# Side-chain changes in a minibinder against a bacterial ThuA-like domain-containing protein

The target was a bacterial ThuA-like domain-containing protein.

Target sequence: MSSKSRVVIVAGGEGGERTARYAAELERILEPLCQPEIFTGADAFKHLGRCRLLILLGQHDIQTLGDQHQPLTYAHKQCFGGYVSSGRPIVVVGAAIRSFSEWPRFAELIGFQLEKPPANQSFSDKHTLALHDEEHPIIQGVQHVPGTALWTGIPVPTGGVEMTVVASTWYDSAHIPVVAIGEGGARPGAGPSCYLALRDAPETLQDPTLRSLWRNTVTWALEEGHSASLAGAEKQ

Starting minibinder sequence: MVILSYVGDYVFEVRYGDEPWTEYKLEENEEFAYNFAKDEAKRTGKKVKLKITLVKGDMRITPFKKTFEPQ

Here is the predicted structure of the unmutated complex.
């Protein structure tokens, strides 16, 4: 019988206790699937040695946090870079896309950067998903995002990554990505990245559809990371 | 087709079975690319994968993917 895969959840950043509570609830949701562990800030990167999936929560940005920001040390950069180059997957959650801007390589390694910041929000009860890849495992059984869960920033790929939009929703005057996958590019050996347009609002994790989205995302990411590792990245 | 908040030039890419992807310029609408890939699966008897991709400089964003079975 195989042991459950270790998953590191990075908490902290601008949201503080809000992000910590989100991480704790997410840990509970994911426990049947894997061994989630929560670490705060950049020190989480020192715990990636046997980690099979990294989930980035919270906005860890020096310009927003000032003196409370935990900047990346050389060791953090080496550990994070090593994680990515080994083909292991990353999930980037909403505002986390803005994290560690003092090190521009970070955006290239996660494969996404922010094109447009989040807009002033008008929350509907639900944001219905438009499905761009209907058979993708992540969006199976997922018809909406609760209005309070939506993070309205607009990502673009970076670091040579090709970004596939799996699901989007109408916001303001156009569709914005809600689920996007980053693959390939100039990141040698990099595994897939997944962007989720979610706020770290803990109460939203009571929604059964959002819980399904998270379970689907983690299951997909763990399977993709394992398959890529076994295949030696040459099997298509 | 759902309009995303990105601006750029569109291409579509087709993969026959296990062959490499072939890229075409999207000079018409997305329905053309859809029907092209569907018809190619019928014509060749192969599984055909379609991607519609926005290209801007080095940036590639794929807002649509579909696999067509030869039937």
């Amino acid at each position: 019988m195989s042991s459950k895969s270790r998953v590191v959840i990075v908490a902290g950043g601008e949201g503080g206790e809000r992000t910590a509570r989100y991480a704790a609830e997410l840990e509970r949701i994911l426990e049947p699937l894997c061994q989630p562990e929560i670490f705060t800030g950049a020190d989480a990167f020192k715990h990636l040695g046997r980690c099979r999936l990294l989930i980035l929560l919270g906005q860890h940005d020096i310009q927003t946090l000032g003196d409370q920001h935990q900047p990346l040390t050389y060791a953090h950069k080496q550990c994070f870079g090593g994680y990515v180059s080994s083909g292991r997957p990353i999930v980037v959650v909403g505002a986390a896309i803005r994290s560690f801007s003092e090190w521009p390589r970070f955006a290239e390694l996660i494969g996404f950067q922010l094109e447009k910041p989040p807009a002033n929000q008008s929350f509907s009860d639900k944001h219905t998903l438009a499905l761009h890849d209907e058979e993708h495992p992540i969006i199976q059984g997922v018809q909406h995002v609760p209005g309070t869960a939506l993070w309205t920033g607009i990502p673009v790929p970076t670091g040579g990554v090709e970004m596939t939009v799996v699901a989007s929703t109408w916001y303001d005057s156009a569709h914005i990505p809600v689920v996007a996958i980053g693959e390939g590019g100039a990141r040698p050996g990099a595994g897939p990245s997944c962007y989720l347009a979610l706020r770290d609002a803990p109460e939203t994790l009571q929604d059964p559809t959002l819980r399904s989205l998270w379970r689907n995302t983690v299951t997909w990411a763990l399977e993709e990371g394992h398959s890529a590792s076994l295949a030696g990245a040459e099997k298509q | 087709m759902v309009i995303l908040s990105y601006v750029g030039d569109y291409v579509f890419e087709v993969r026959y079975g296990d062959e490499p992807w072939t890229e075409y310029k999207l000079e018409e609408n997305e329905e053309f690319a859809y029907n092209f890939a569907k018809d190619e699966a019928k014509r060749t008897g192969k599984k055909v994968k379609l991607k519609i991709t926005l290209v801007k400089g080095d940036m590639r964003i794929t807002p649509f993917k579909k696999t067509f079975e030869p039937q």

Every structure and outcome here reflects how a prediction model saw the interface, and none was measured in a laboratory.

## 1. K65->R

The change K65->R, in the binder's fourth strand, left the ranking essentially unchanged. Lysine had lain against target T164 and shared a backbone hydrogen bond with target H132. Arginine kept both contacts, reached target D133 and added a hydrogen bond to T164. These additions brought no evident advantage, so the starting sequence remained the working design.

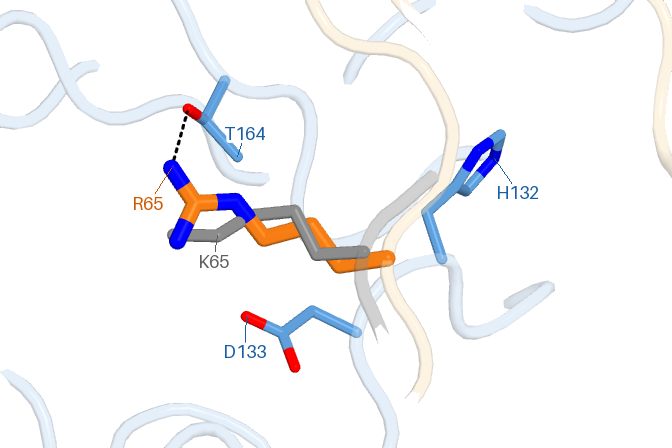
K65->R beside target H132, D133 and T164, with the old side chain in gray, the new one in orange and target residues in blue. These views use one predicted model apiece and draw its polar contacts as dashes; the text follows the consensus of the predictions, so the two can differ.

## 2. M59->I

The predicted effect of M59->I was neutral, and methionine stayed. From the fourth strand it had touched target V156 and P157, whereas the shorter, branched isoleucine reached only P157. The contact with V156 therefore appeared dispensable from this position.

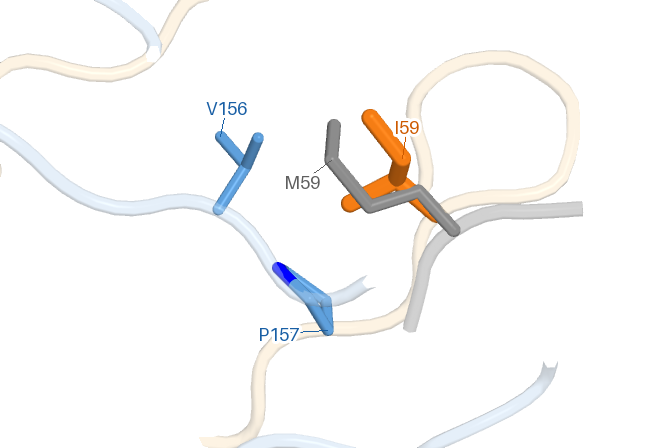
M59->I with target V156 and P157.

## 3. S5->Y and R60->S

A candidate combining S5->Y and R60->S ranked level with the working design and was set aside. In the binder's N-terminal loop, tyrosine retained the backbone hydrogen bond to target H175 and added contact with target K116 and I154. In the fourth strand, serine gave up arginine's salt bridge to target E162 but preserved the backbone pairing with target M163. A gain may have offset a loss, or neither may have mattered much.

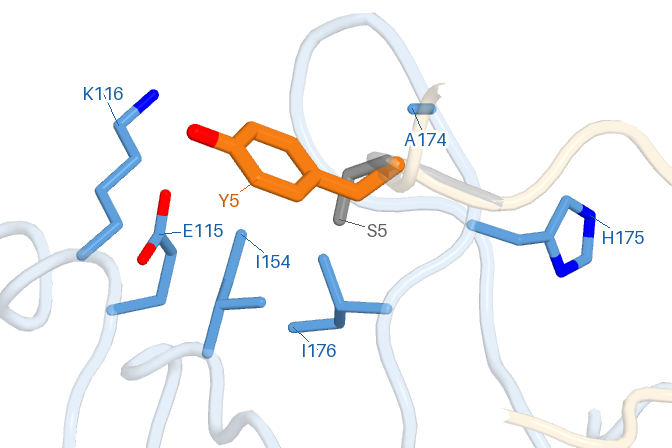
S5->Y among target residues including K116, I154 and H175.

## 4. V2->P

With V2->P, the design was neither a better nor a poorer predicted binder, and valine was retained. Both residues rested against target A130, H132 and H175. Either small nonpolar side chain apparently served near the start of the loop.

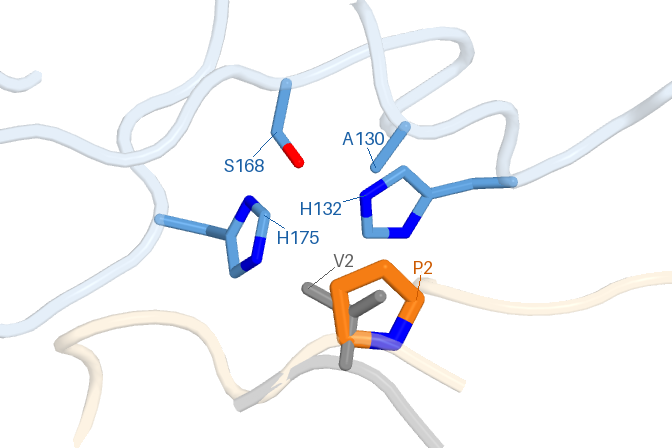
V2->P near target A130, H132, S168 and H175.

## 5. P63->S

The candidate carrying P63->S ranked far higher and became the working design. The direct contact from this fourth-strand position, a backbone hydrogen bond to target H132, was unchanged. Elsewhere, binder K65 gained a salt bridge to target D133, while binder R60 lost its bridge to target E162.

Proline restricts backbone geometry and lacks an amide hydrogen, so it often fits strands poorly. Removing it may have let the strand settle more favorably against the target, a benefit that would need no new contact from serine's hydroxyl.

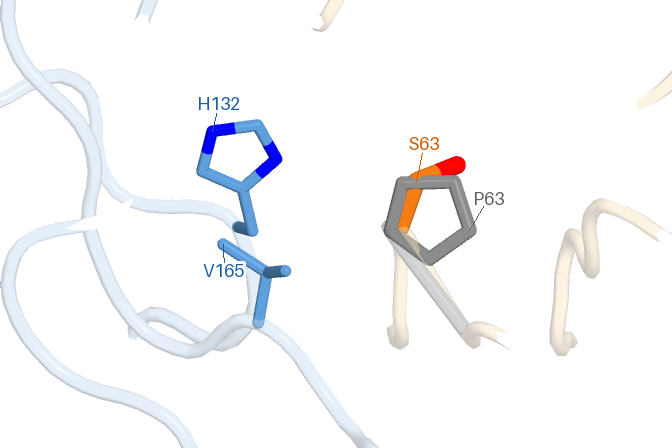
P63->S with target H132 and V165.

## 6. R60->L and I61->V

Together, R60->L and I61->V gave a poorer predicted binder, and neither was kept. Leucine preserved the contacts with target E162 and M163, and valine still touched target P157 and M163. Binder T62 gained a hydrogen bond to target E162 and binder F64 settled against target H132, but the bridge from binder K65 to target D133 disappeared. That loss, or looser packing by the smaller valine, might explain the decline; the two changes were not tested separately.

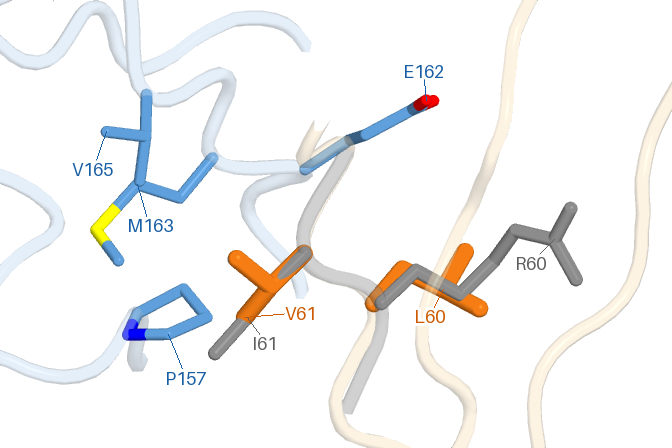
R60->L and I61->V beside target P157, E162, M163 and V165.

## 7. T62->H

T62->H made no appreciable difference to the ranking and was not adopted. Histidine maintained the backbone hydrogen bonds to target M163 and V165 and the contact with target T164, while adding a hydrogen bond to target E162. Binder R60 recovered its salt bridge to E162 as binder K65 lost its own to target D133. Losing the D133 bridge thus did not always lower the ranking, perhaps because other polar contacts could compensate.

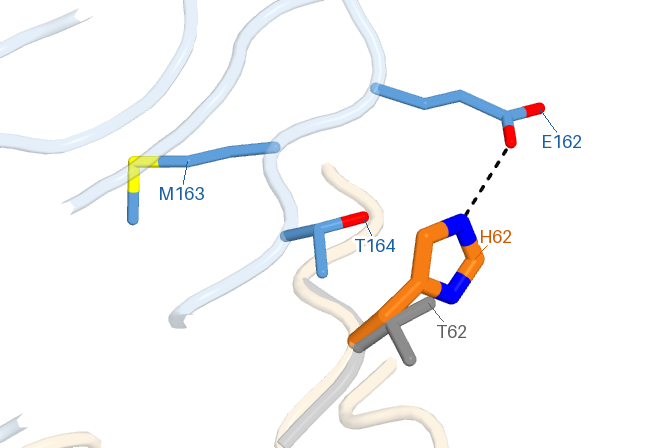
T62->H alongside target E162, M163 and T164.

## 8. I61->W

The predicted effect of I61->W was strongly negative, so isoleucine stayed. It had fitted against the nonpolar target residues P157 and M163. With tryptophan, the binder could not be placed reliably, leaving no new contacts to interpret. The large indole ring was plausibly too bulky for a site so close to the paired backbones.

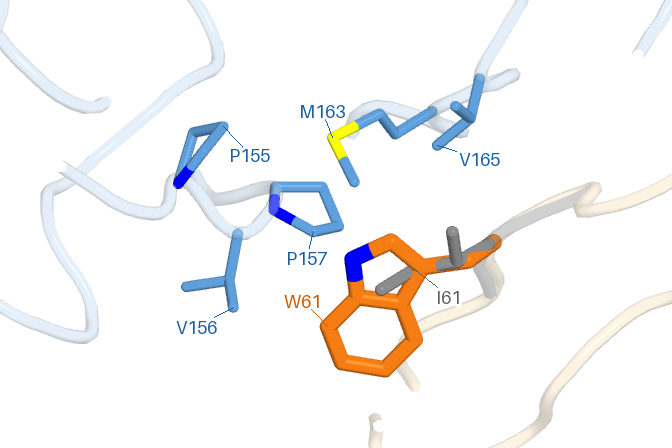
I61->W with target P155, V156, P157, M163 and V165.

## 9. S5->R and K66->I

Pairing S5->R with K66->I produced a comparable predicted binder, and the working design stood. Binder S5 had only grazed target A174 and H175. Arginine lay along target I154, D172, A174 and I176 and formed hydrogen bonds with the target backbone at Y171, D172 and H175; binder I3 also bonded to the backbone of H175.

However, arginine brought its positive charge near target K116, and isoleucine removed binder K66's salt bridge to target E134. These electrostatic costs may have cancelled the added contacts.

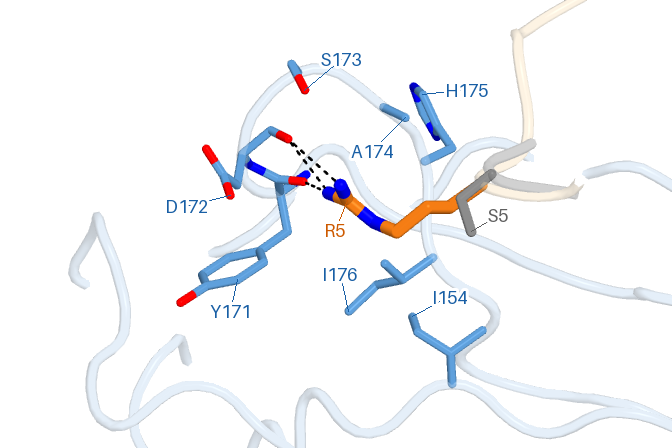
S5->R among target residues including I154, Y171, D172 and H175.

## 10. F64->H

After F64->H the design ranked lower, and the change was dropped. Phenylalanine, in the fourth strand, had only brushed target H132. Histidine made fuller contact there, but binder K65 lost its salt bridge to target D133. The more polar ring may have altered how the strand sat, although the contacts did not establish a cause.

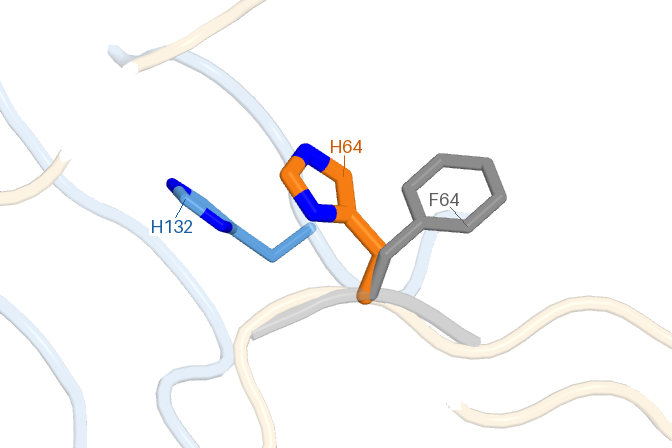
F64->H next to target H132.

## 11. E13->R and N29->P

The changes E13->R and N29->P yielded a better predicted binder, and both entered the working design. Glutamate in the binder's first strand had made no lasting contact with the target, whereas arginine formed a salt bridge to target E162. Binder R60 also bridged to E162, binder T62 hydrogen-bonded to it, and binder I3 gained a backbone bond to target H175.

Reversing a negative charge near an acidic target residue was a plausible source of the gain. Binder position 29, in a loop, engaged the target in neither form, but an indirect contribution from proline could not be excluded.

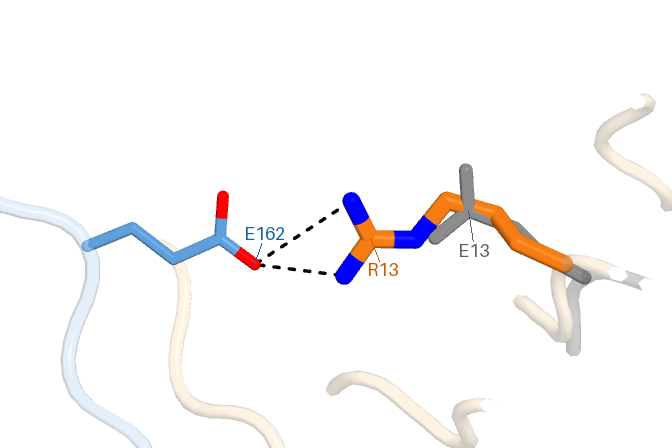
E13->R with target E162.

## 12. K66->L

The K66->L candidate ranked far worse and was discarded. In the working design, this fourth-strand lysine made only slight contact with target E134; with leucine, the model found no dependable arrangement of the complex. So light a contact did not explain so large a fall, particularly since isoleucine had been tolerated here alongside S5->R in an earlier background.

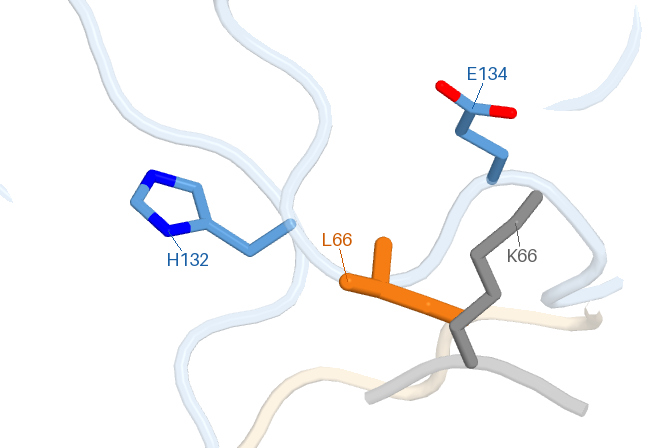
K66->L near target H132 and E134, with the variant laid onto the earlier design's pose.

## 13. S5->P and V11->I

For S5->P with V11->I, the predicted effect was positive, and both changes were carried forward. Proline exchanged serine's backbone hydrogen bond to target H175 for nonpolar contact with target I154 and A174. Binder position 11, in the first strand, had no persistent target contact before or after, and binder R60 lost its bridge to target E162.

Proline may have stiffened the loop while covering a hydrophobic patch, and isoleucine may have helped the binder's own fold. Their contributions could not be separated.

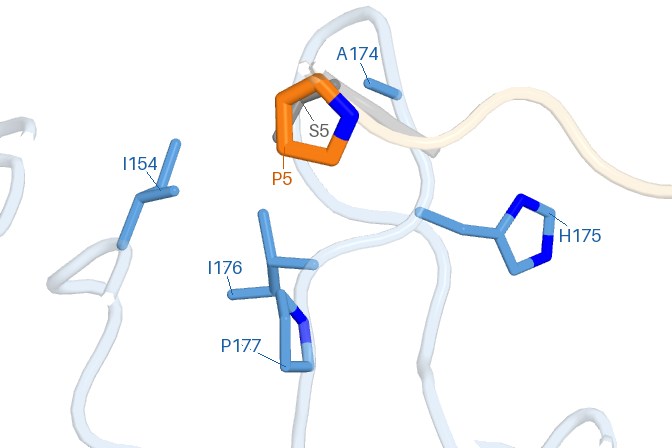
S5->P beside target I154, A174, H175, I176 and P177.

## 14. Y6->K

Y6->K made the design a poorer predicted binder and was rejected. Tyrosine had nestled among target I154, P155, V156, M163 and P177, with a hydrogen bond to the backbone of P155. Lysine found no stable partner. The binder moved, and its V2 and I3 lost contacts with target H175 while its L4 left target H132. A flexible, charged side chain was probably ill suited to this nonpolar patch.

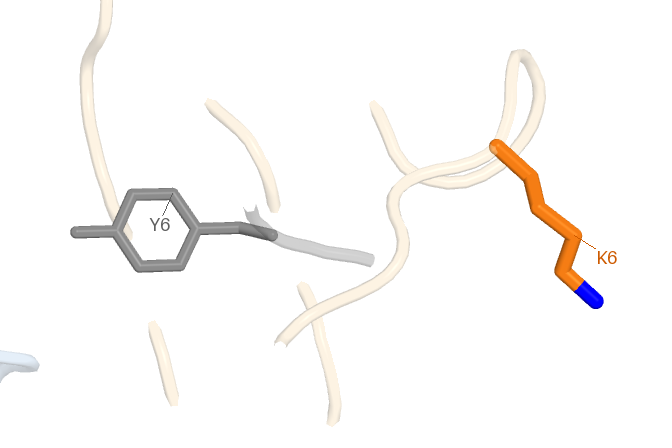
Y6->K with the old binder laid onto the new pose and no target residue close enough to be drawn.

## 15. I3->E and R13->L

The ranking held roughly steady with I3->E and R13->L, which were not retained. Glutamate touched and hydrogen-bonded to target H175, replacing the bond between backbones, while leucine gave up the salt bridge to target E162. The binder's loop rearranged, with its P5 taking over contacts with target H132 and V165 from its L4. The R13 bridge was evidently not essential in this combination.

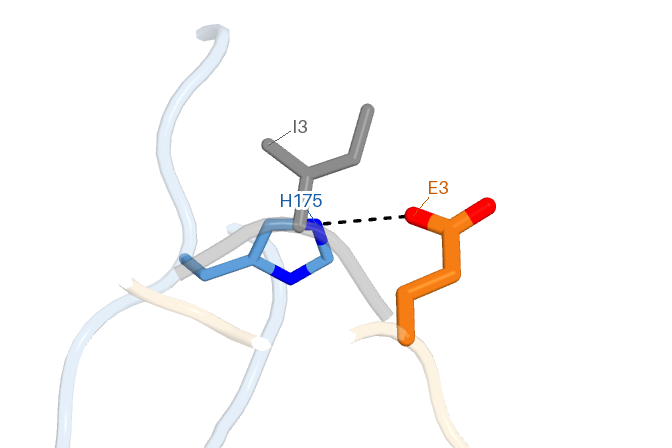
I3->E near target H175, with the old binder laid onto the new pose.

## 16. Y6->L and F64->L

Combining Y6->L and F64->L gave a much poorer predicted binder, leaving the working design as it was. Binder L6 touched target E115 instead of tyrosine's hydrophobic patch, and the hydrogen bond to target P155 vanished. Neighboring loop residues lost contacts with target H132 and H175, though others formed. Binder position 64 still only skimmed H132. The contacts pointed toward position 6, but an effect of F64->L remained possible.

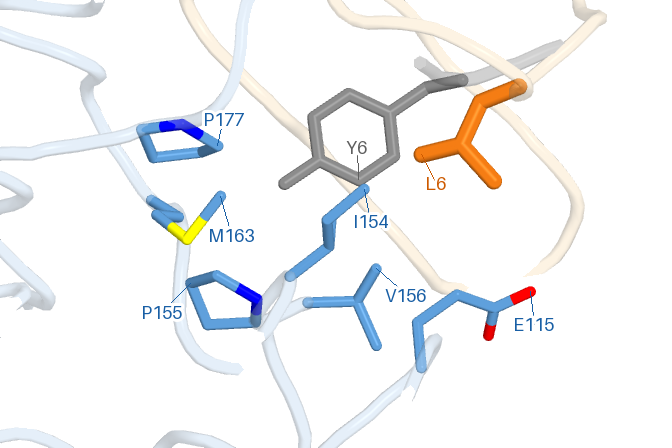
Y6->L with target E115, I154, P155, V156, M163 and P177.

## 17. Y6->F and S63->Y

The joint predicted effect of Y6->F and S63->Y was neutral, and neither was taken up. The binder repositioned, with phenylalanine meeting target H175 rather than the hydrophobic patch. The new tyrosine at binder position 63 kept the backbone bond to target H132 and leaned on target V165 and H175, while binder T67 gained a backbone bond to target E135. These contacts may have offset the loop's losses, so the tie did not show that Y6's hydroxyl was expendable.

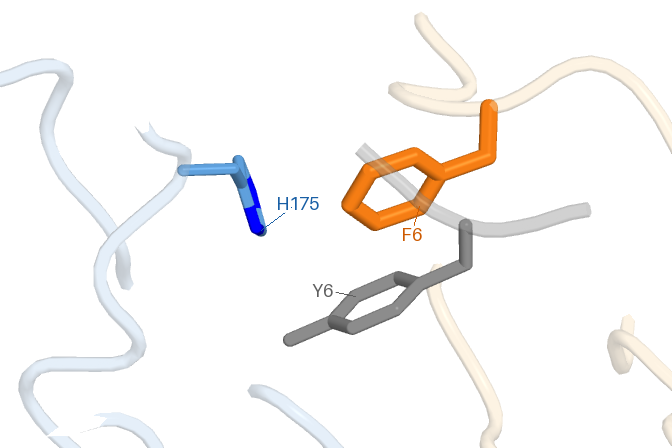
Y6->F beside target H175, with the old binder laid onto the new pose.

## 18. T62->F and S63->T

With T62->F and S63->T, the candidate ranked lower and was not kept. Both positions preserved their backbone hydrogen bonds, but phenylalanine could not replace threonine's hydrogen bond to target E162. The salt bridges from binder R13 to E162 and binder K65 to target D133 also went, as did binder L4's contact with target V165. A bulky nonpolar ring may have disturbed the polar network, although branching at position 63 could have contributed.

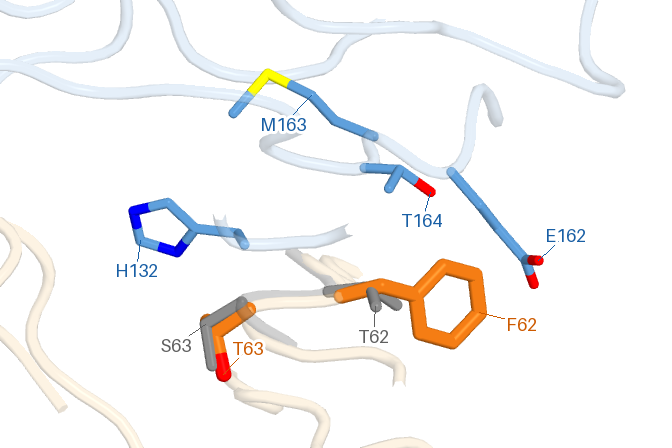
T62->F and S63->T with target H132, E162, M163 and T164.

## The resulting design and what the target favored

Candidate 13 was the best overall. Carrying S5->P, V11->I, E13->R, N29->P and P63->S, it ranked far higher than the start, and its interface was predicted with confidence.

Final sequence: MVILPYVGDYIFRVRYGDEPWTEYKLEEPEEFAYNFAKDEAKRTGKKVKLKITLVKGDMRITSFKKTFEPQ

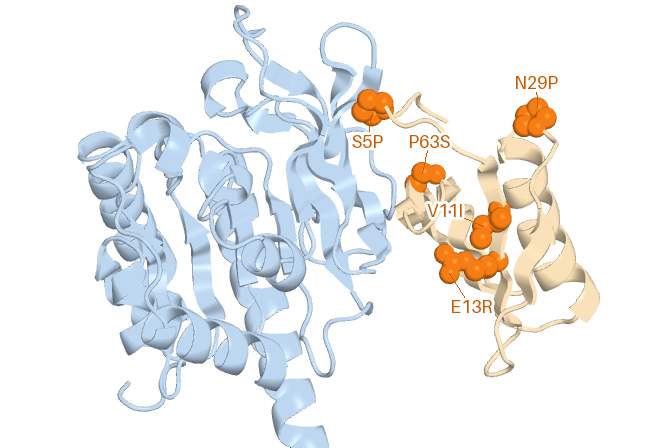
The final complex, with the target in pale blue, the binder in pale orange and side chains that differ from the start as orange spheres.

The predictions favored a binder strand whose positions 60 and 62 paired with the target backbone at M163 and V165, and whose positions 63 and 65 bonded to target H132. Serine in place of proline at 63 was the only gain traced to a single change. Along this strand, they favored a medium-sized hydrophobic residue at 59, isoleucine at 61 against target P157 and M163, a hydrogen-bonding side chain at 62 and phenylalanine at 64.

In the binder's N-terminal loop, the favored arrangement placed Y6 on the target patch formed by I154, P155, V156, M163 and P177, supported by nonpolar residues at 2, 4 and 5. Basic binder residues R13, K65 and K66 complemented target E162, D133 and E134, respectively, though each bridge was lost in some candidate without a net penalty.

The predictions argued against tryptophan at binder position 61, histidine at 64, leucine at 66 and lysine at 6. Less certainly, because they came in pairs of changes, leucine at 6 and phenylalanine at 62 were also disfavored. Added contacts alone did not reliably make a better predicted binder.